# Substitutions in a nanobody against a DUF3892 domain-containing protein

The target was a DUF3892 domain-containing protein from Cellulomonadaceae.

Target sequence: MPMNTYQVTHVSKDRNGDITEIGRKATATDNGWRLSTATSISRIEARTEGYYVLLPMRADIIVERGPYRKYLRTTADSTTKNNLDSLPLL

Starting nanobody, numbered sequentially along the chain: QVQLQESGGGLVQAGGSLRLSCAASGSISSYLYTGWYRQAPGKEREFVAAILSDGRTLYADSVKGRFTISRDNAKNTVYLQMNSLKPEDTAVYYCAVVTVGDDGEYYWGQGTQVTVSS

In silico complex, binder last:
Amino acid sequence: MPMNTYQVTHVSKDRNGDITEIGRKATATDNGWRLSTATSISRIEARTEGYYVLLPMRADIIVERGPYRKYLRTTADSTTKNNLDSLPLL
Amino acid sequence: QVQLQESGGGLVQAGGSLRLSCAASGSISSYLYTGWYRQAPGKEREFVAAILSDGRTLYADSVKGRFTISRDNAKNTVYLQMNSLKPEDTAVYYCAVVTVGDDGEYYWGQGTQVTVSS
């Protein structure tokens, strides 16, 4: 059975522009949710949950190991652009 | 369910302009954005522009400064004004509505052909 996958529509960022949360804002038909980057990384690596975006194109959110820390990116990102940065803020 | 109909495509010389329209019928109570995508023969469909439900806009780098997306809520219509057209803008242009939820998805129009001659 595939694990549950969740659409991400919004992010939070710190002062340095680094993504600190992913989630969805509440709407009339969706309650919304938010999750820290640390918890989302843990769940992705444990293969218990998956996350994806539809803006600008559908792409899965994955964990990347940088020189100093792990971070989130999409499967459609380029080496110079993280498409999560295009999402609106929570 | 929503139905989308694009119009306004055609043949235009390089440097010219076209305005595409995407008329929506039916209802959608929760969506992230309405957008334009395009697909040239032998290529993958690519993002062009979006107008989010809160009014913010996003553009692909290849069209910034030349294309403008706008919305008329009274007519349930989204427009793409395409100026300074180039032969590489030749494609079928598709309108899409993108929904928010546990199983968010694209709802596509049928497409309208834009051909830019040199």

All structures and outcomes here were computed, and binding was never measured.

## Round 1: p.Tyr106Phe

Predicted binding was weaker with p.Tyr106Phe in CDR3. The binder's Tyr106 had hydrogen-bonded to the backbone of target Leu54 and Arg58. Phenylalanine still lay against Leu54 but lacked the hydroxyl for those bonds, which probably explained the loss. The starting design remained the parent.

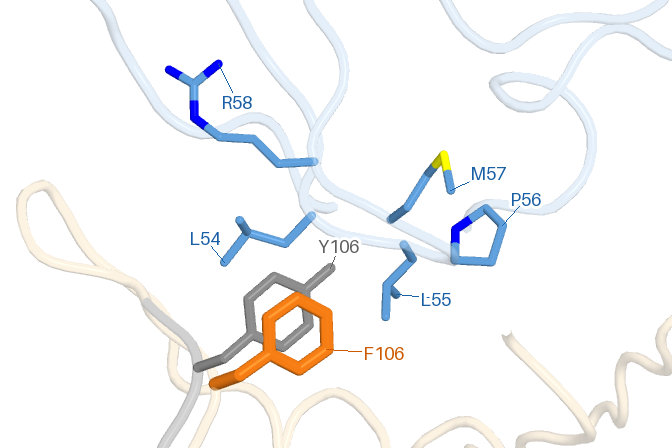
Binder p.Tyr106Phe beside target Leu54 to Arg58, with the old side chain gray, the new one orange and target residues blue. In every panel, a dashed line is a polar contact in that particular model; the description keeps to bonds found in a majority of the models.

## Round 2: p.Val100Ile, p.Gly101Ser and p.Tyr106Phe

Together, the CDR3 substitutions p.Val100Ile, p.Gly101Ser and p.Tyr106Phe had a positive predicted effect. The longer Ile100 kept valine's contact with target Thr9 and exchanged Asp30 for His10 and Arg24. Ser101 retained the backbone hydrogen bond to target Gln7 but not to Arg24. Phe106 again gave up tyrosine's hydrogen bonds, this time touching target Met57 as well as Leu54.

Binder Leu32, Tyr37 and Asp102 also gained packing against target Pro88, Pro56 and Tyr6, respectively. No single substitution could be credited, and all three were carried into the new parent.

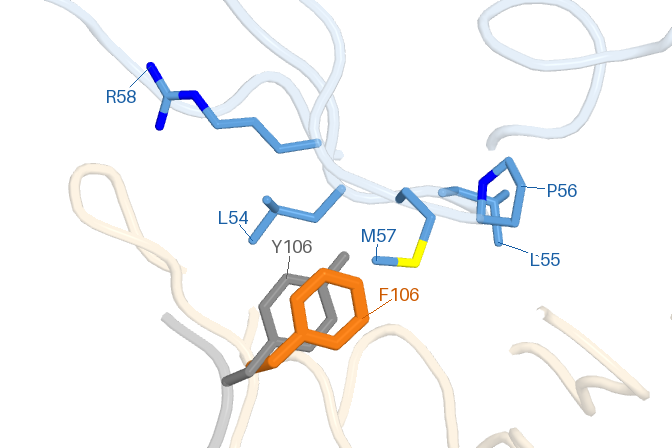
Binder p.Tyr106Phe with target Leu54, Met57 and Arg58.

## Round 3: p.Leu32Phe

In CDR1, p.Leu32Phe was predicted to be very harmful. Like leucine, the ring touched target Thr9 and Pro88, but it also reached His10. Binder Ile100 lost Thr9 and His10, and Thr99 lost its backbone bond to target Gln7. The bulkier residue may have crowded CDR3, and it was not kept.

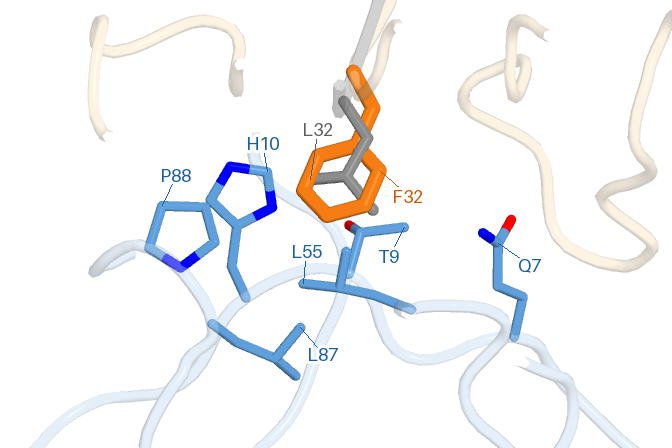
Binder p.Leu32Phe near target Thr9, His10 and Pro88.

## Round 4: p.Gly104Ala

The predicted effect of p.Gly104Ala in CDR3 was strongly negative. Glycine's backbone had hydrogen-bonded to target Tyr52, whereas alanine only grazed Gln7, Tyr52 and Leu54. The binder's Thr99 bond to Gln7 and Ile100 contact with His10 also disappeared. The loop possibly needed glycine's small size or backbone freedom, and the parent stood.

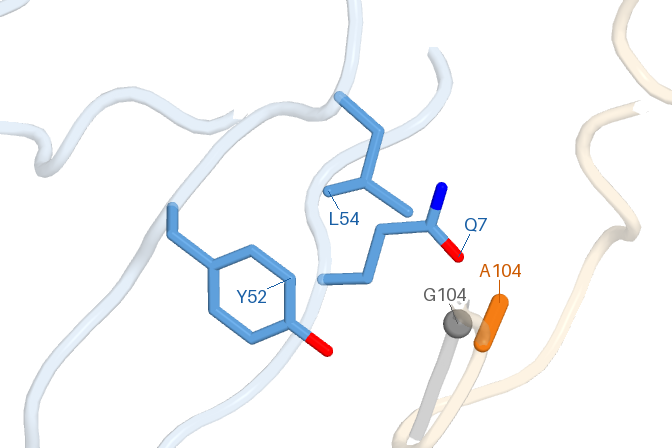
Binder p.Gly104Ala among target Gln7, Tyr52 and Leu54.

## Round 5: p.Tyr33Leu

With p.Tyr33Leu in CDR1, predicted binding was stronger. Tyrosine had touched target Leu54 and Leu55 and hydrogen-bonded to the Leu54 backbone, while leucine touched only Leu55. Binder Leu32 and Leu52 now met Leu55 too, although Leu58 left it. A smaller aliphatic side chain may have let its neighbours close around this hydrophobic residue, outweighing the lost bond. This variant became the parent.

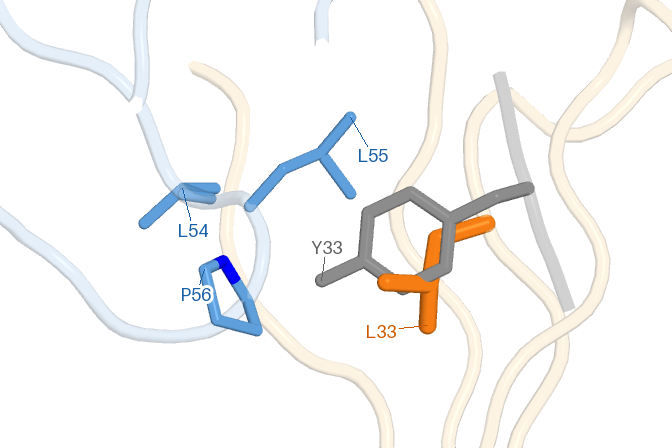
Binder p.Tyr33Leu beside target Leu54, Leu55 and Pro56.

## Round 6: p.Leu32Phe, p.Leu58Met and p.Ser101Gly

Combining p.Leu32Phe, p.Leu58Met and p.Ser101Gly made predicted binding much weaker. Phe32 added target Leu87 to leucine's contacts with Thr9, Leu55 and Pro88. In CDR2, Met58 reached target Leu55, where leucine had lacked a steady partner. Gly101 lost serine's backbone bond to Gln7.

Binder Leu33, Ile100 and Asp102 parted from target Leu55, His10 and Tyr6, respectively. The blame could not be divided, and the set was discarded.

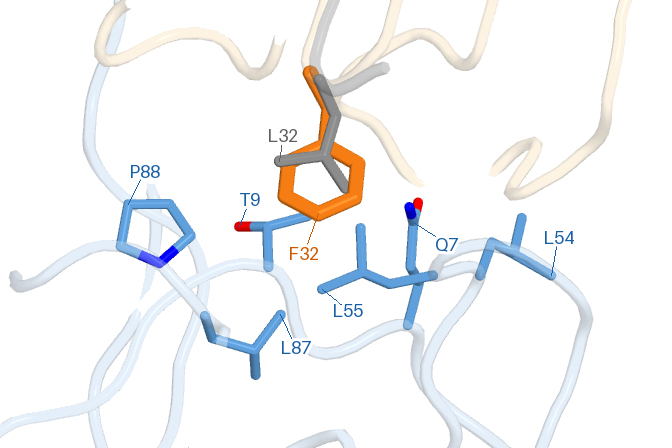
Binder p.Leu32Phe with target Thr9, Leu55, Leu87 and Pro88.

## Round 7: p.Leu32Phe

Alone on this parent, p.Leu32Phe was predicted to be harmful. The ring again added target Leu87, and binder Leu58 gained Leu55. However, binder Leu33 lost Leu55, Ile100 lost His10, and Arg56 lost its bond to the Leu87 backbone. Phenylalanine seemed to gain contact at its neighbours' expense, so leucine stayed.

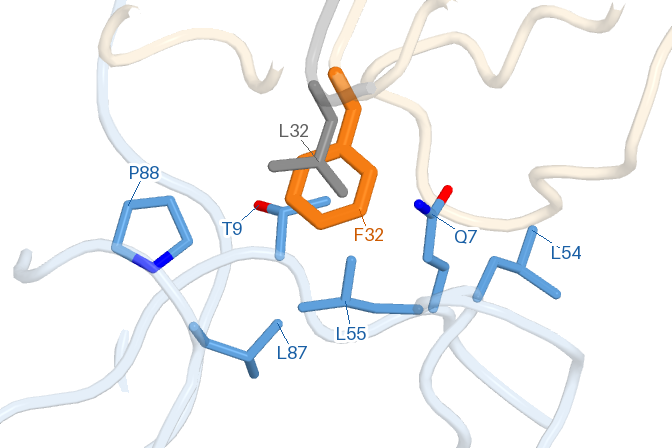
Binder p.Leu32Phe near target Thr9, Leu55, Leu87 and Pro88.

## Round 8: p.Leu32Phe, p.Leu58Met and p.Glu105Asp

The predicted effect was negative for p.Leu32Phe with p.Leu58Met and p.Glu105Asp. Phe32 reached target Leu87, Met58 met Leu55, and Asp105 in CDR3 only brushed Leu54, as glutamate had. Binder Leu33 and Ile100 again lost Leu55 and His10. The resemblance to round 7 suggested phenylalanine as the cause, and none of the three was kept.

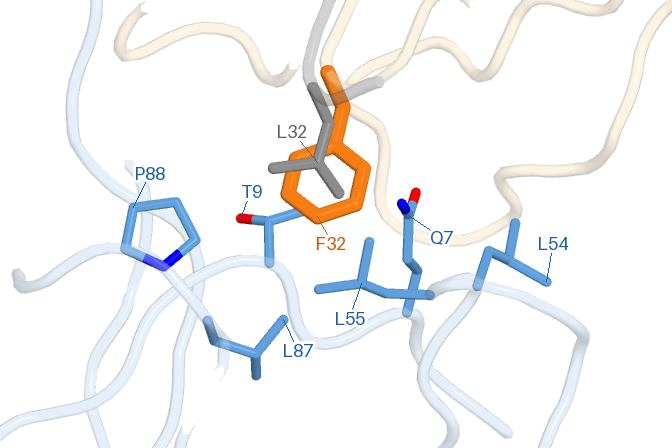
Binder p.Leu32Phe among target Thr9, Leu55, Leu87 and Pro88.

## Round 9: p.Ser101Gly

Reverting with p.Ser101Gly weakened predicted binding. The backbone bond from this position to target Gln7 survived, and binder Leu58 gained Ser86, but Ile100 lost His10. Binder Asp102 lost its Tyr6 contact and its backbone bond with Gln7, and approached the like-charged target Asp30. Serine, which was retained, probably steadied the loop better than flexible glycine.

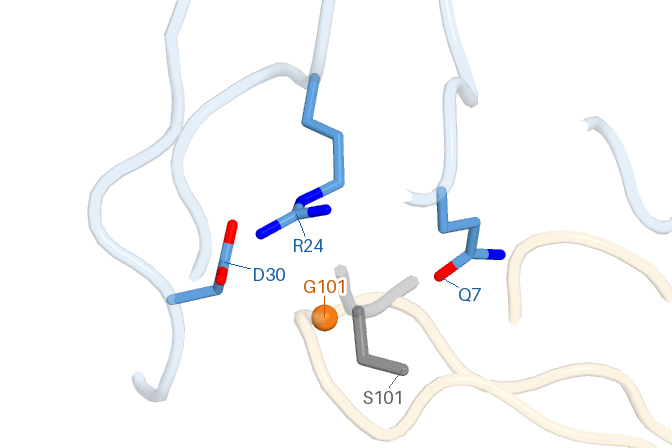
Binder p.Ser101Gly near target Gln7, Arg24 and Asp30.

## Round 10: p.Leu58Met

By itself, p.Leu58Met was predicted to be harmless. Methionine touched target Pro56, where leucine had made no lasting contact, yet brought no clear gain. The position appeared peripheral, and the parent was unchanged.

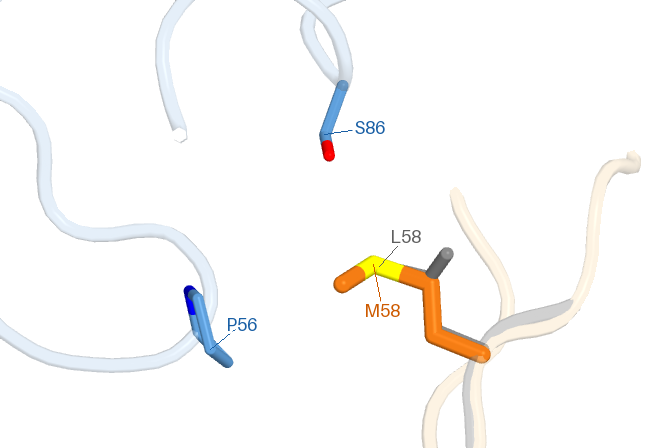
Binder p.Leu58Met beside target Pro56 and Ser86.

## Round 11: p.Arg56Lys, p.Leu58Met and p.Gly104Ala

Predicted binding was far weaker with p.Arg56Lys, p.Leu58Met and p.Gly104Ala. In CDR2, arginine's broad guanidinium group had bonded to the backbone of target Ser86 and Leu87, but lysine held only Ser86. Met58 touched Pro56 and Ser86, and Ala104 lost the Tyr52 bond.

Binder Tyr37 lost its packing against Pro56, and Thr99 its bond to Gln7. Round 4 made alanine a likely culprit, leaving lysine's share unknown. The set was dropped.

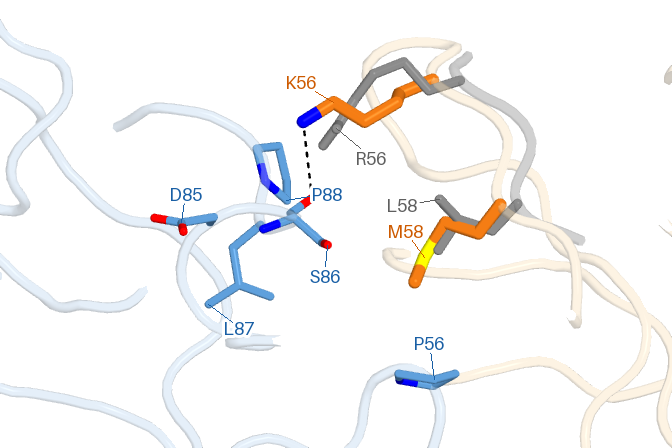
Binder p.Arg56Lys and p.Leu58Met with target Pro56, Ser86 and Leu87.

## Round 12: p.Leu33Asn, p.Ile100Pro and p.Glu105Val

The set p.Leu33Asn, p.Ile100Pro and p.Glu105Val was predicted to be very harmful and was set aside. The binder could not be placed reliably, so its new contacts were unknown. Asparagine made the partner of target Leu55 polar, and proline constrained the loop where isoleucine had met Thr9, His10 and Arg24. Either might have mattered more than valine replacing a glutamate that merely skimmed Leu54.

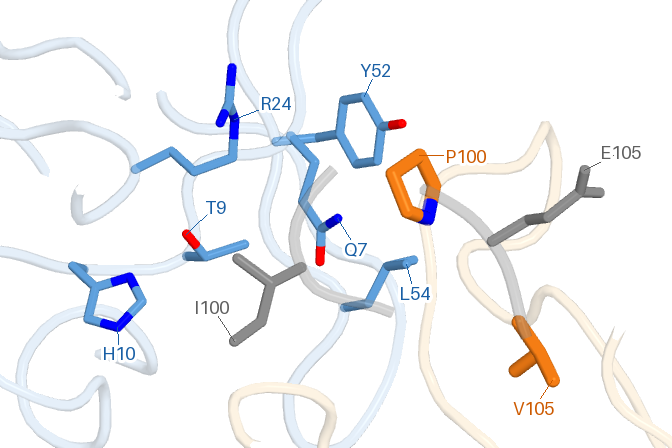
Binder p.Ile100Pro and p.Glu105Val laid onto the parent's pose, near target Thr9, His10, Arg24 and Leu54.

## Round 13: p.Glu105Asp

The predicted effect of p.Glu105Asp alone was neutral. Both acidic side chains made only glancing contact with target Leu54, so their length probably mattered little. The parent kept glutamate.

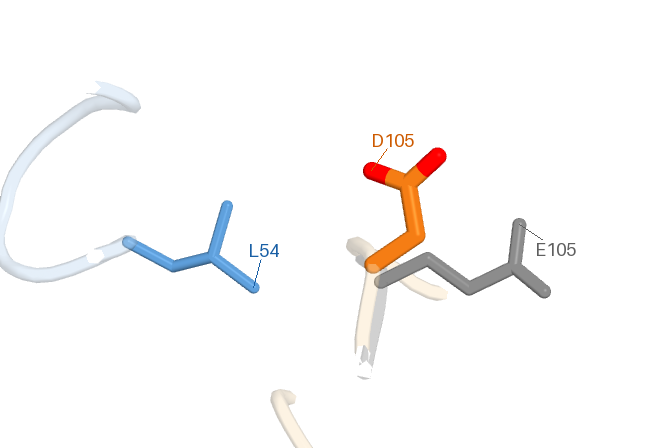
Binder p.Glu105Asp next to target Leu54.

## Round 14: p.Leu52Phe, p.Asp102Tyr and p.Gly104Gln

Introducing p.Leu52Phe, p.Asp102Tyr and p.Gly104Gln had a strongly negative predicted effect, and the binder shifted on the target. In CDR2, position 52 moved from target Leu55 to Ser86. Asp102 had formed a salt bridge with target Arg24, hydrogen-bonded to Trp33 and Gln7, and touched Tyr6. Tyrosine instead hydrogen-bonded to Arg24 and lay against it and Asp30. Gln104 traded the Tyr52 bond for one to the Thr9 backbone, also touching Leu55.

Binder Phe47, Leu58 and Val98 gained contacts, while Leu32, Tyr37 and Asp54 lost some. The new arrangement apparently could not replace the old one, and the parent stood.

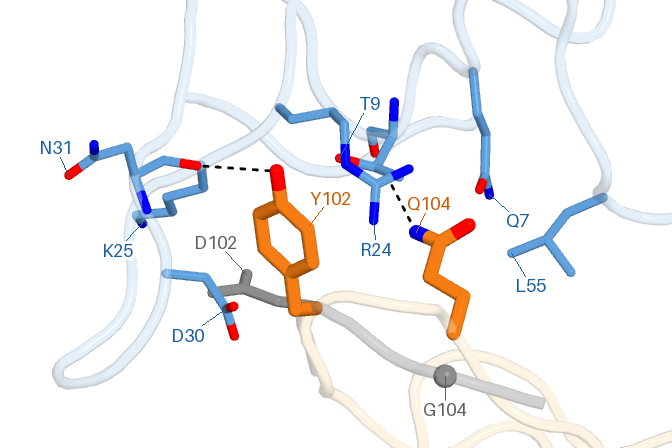
Binder p.Asp102Tyr and p.Gly104Gln near target Thr9, Arg24, Asp30 and Leu55, with the old binder laid onto the new pose.

## Round 15: p.Gly104Ala

On this parent, p.Gly104Ala left predicted binding much weaker. The bonds from position 104 to target Tyr52 and from Thr99 to Gln7 vanished again. Binder Tyr37 and Leu52 also lost packing against target Pro56 and Leu55. Even a methyl group seemed to unsettle the interface, so glycine stayed.

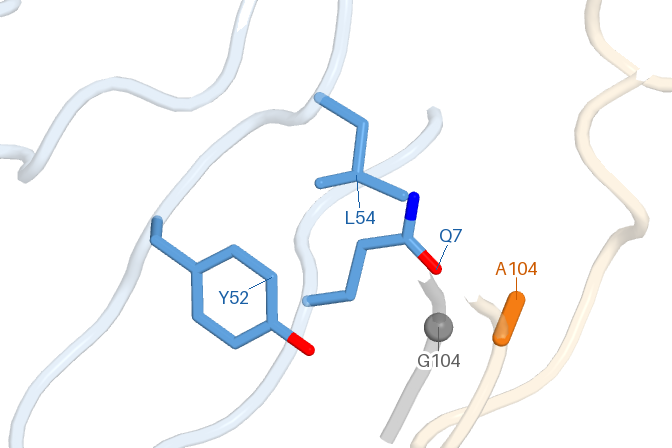
Binder p.Gly104Ala beside target Gln7, Tyr52 and Leu54.

## Round 16: p.Leu32Val, p.Arg56Glu and p.Phe106Met

Taken together, p.Leu32Val, p.Arg56Glu and p.Phe106Met were predicted to be highly harmful and were not adopted. No dependable pose emerged to explain why. Valine shortened the side chain spanning target Thr9, Leu55 and Pro88, and methionine replaced the ring against Leu54. Glutamate could not donate hydrogen bonds to the Ser86 and Leu87 backbone as arginine had. Any of these could have contributed.

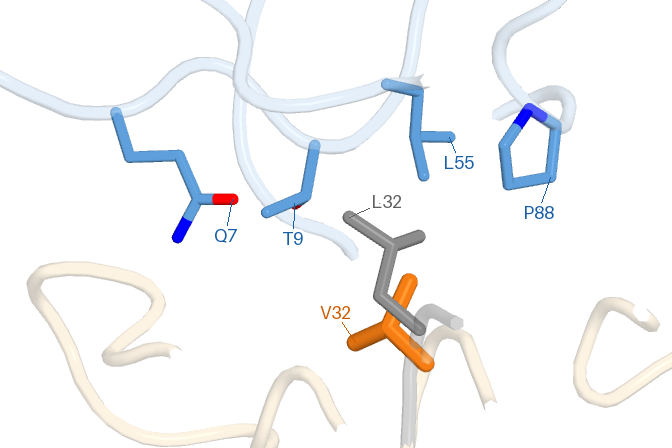
Binder p.Leu32Val laid onto the parent's pose, near target Thr9, Leu55 and Pro88.

## Round 17: p.Asp102Tyr

On its own, p.Asp102Tyr had a strongly negative predicted effect and left the binder's placement uncertain. The substitution removed the carboxylate that had paired with target Arg24 and bonded to Trp33. A bulky, neutral ring probably could not fill that role, and aspartate stayed.

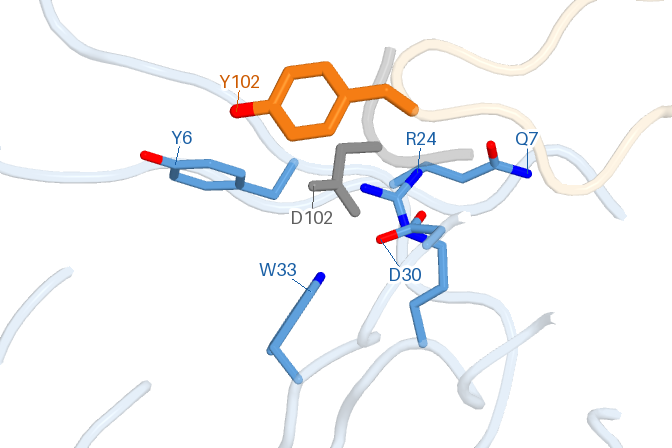
Binder p.Asp102Tyr near target Tyr6, Gln7, Arg24 and Trp33.

## The resulting design

The best design was the round 5 variant, carrying p.Tyr33Leu, p.Val100Ile, p.Gly101Ser and p.Tyr106Phe. Its predicted binding was stronger than the starting nanobody's, and its interface was modelled with moderate confidence.

Final sequence: QVQLQESGGGLVQAGGSLRLSCAASGSISSYLLTGWYRQAPGKEREFVAAILSDGRTLYADSVKGRFTISRDNAKNTVYLQMNSLKPEDTAVYYCAVVTISDDGEFYWGQGTQVTVSS

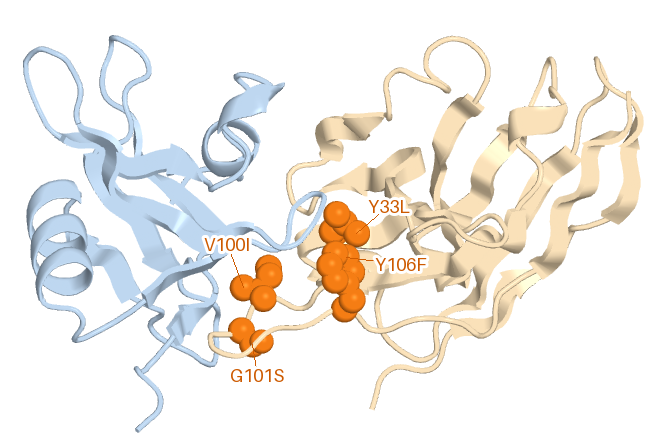
The whole final complex, with the target pale blue, the binder pale orange and side chains that differ from the start as orange spheres.

## What the predictions favored

Along the target's Tyr6 to His10 strand, the predictions favored a well-seated CDR3. Binder Thr99, Ser101 and Asp102 made backbone bonds to Gln7, Ile100 covered Thr9 and His10, and the acidic Asp102 engaged Arg24 and Trp33. Position 101 did better with serine than glycine, whereas position 104, bonded to target Tyr52, did best with glycine.

Target Leu54 to Met57 suited hydrophobic partners: binder Leu32, Leu33 and Leu52 around Leu55, Val98 and Phe106 on Leu54, and framework Tyr37 and Phe47 on Pro56. Phe106 came only as part of a combination, so tyrosine there remained worth considering. Binder Arg56 held the target's Ser86 and Leu87 backbone, though it was never varied alone. Positions 58 and 105 tolerated conservative changes.

The predictions disfavored aromatic rings at binder positions 32 and 102, tyrosine over leucine at 33, and even a small side chain at 104.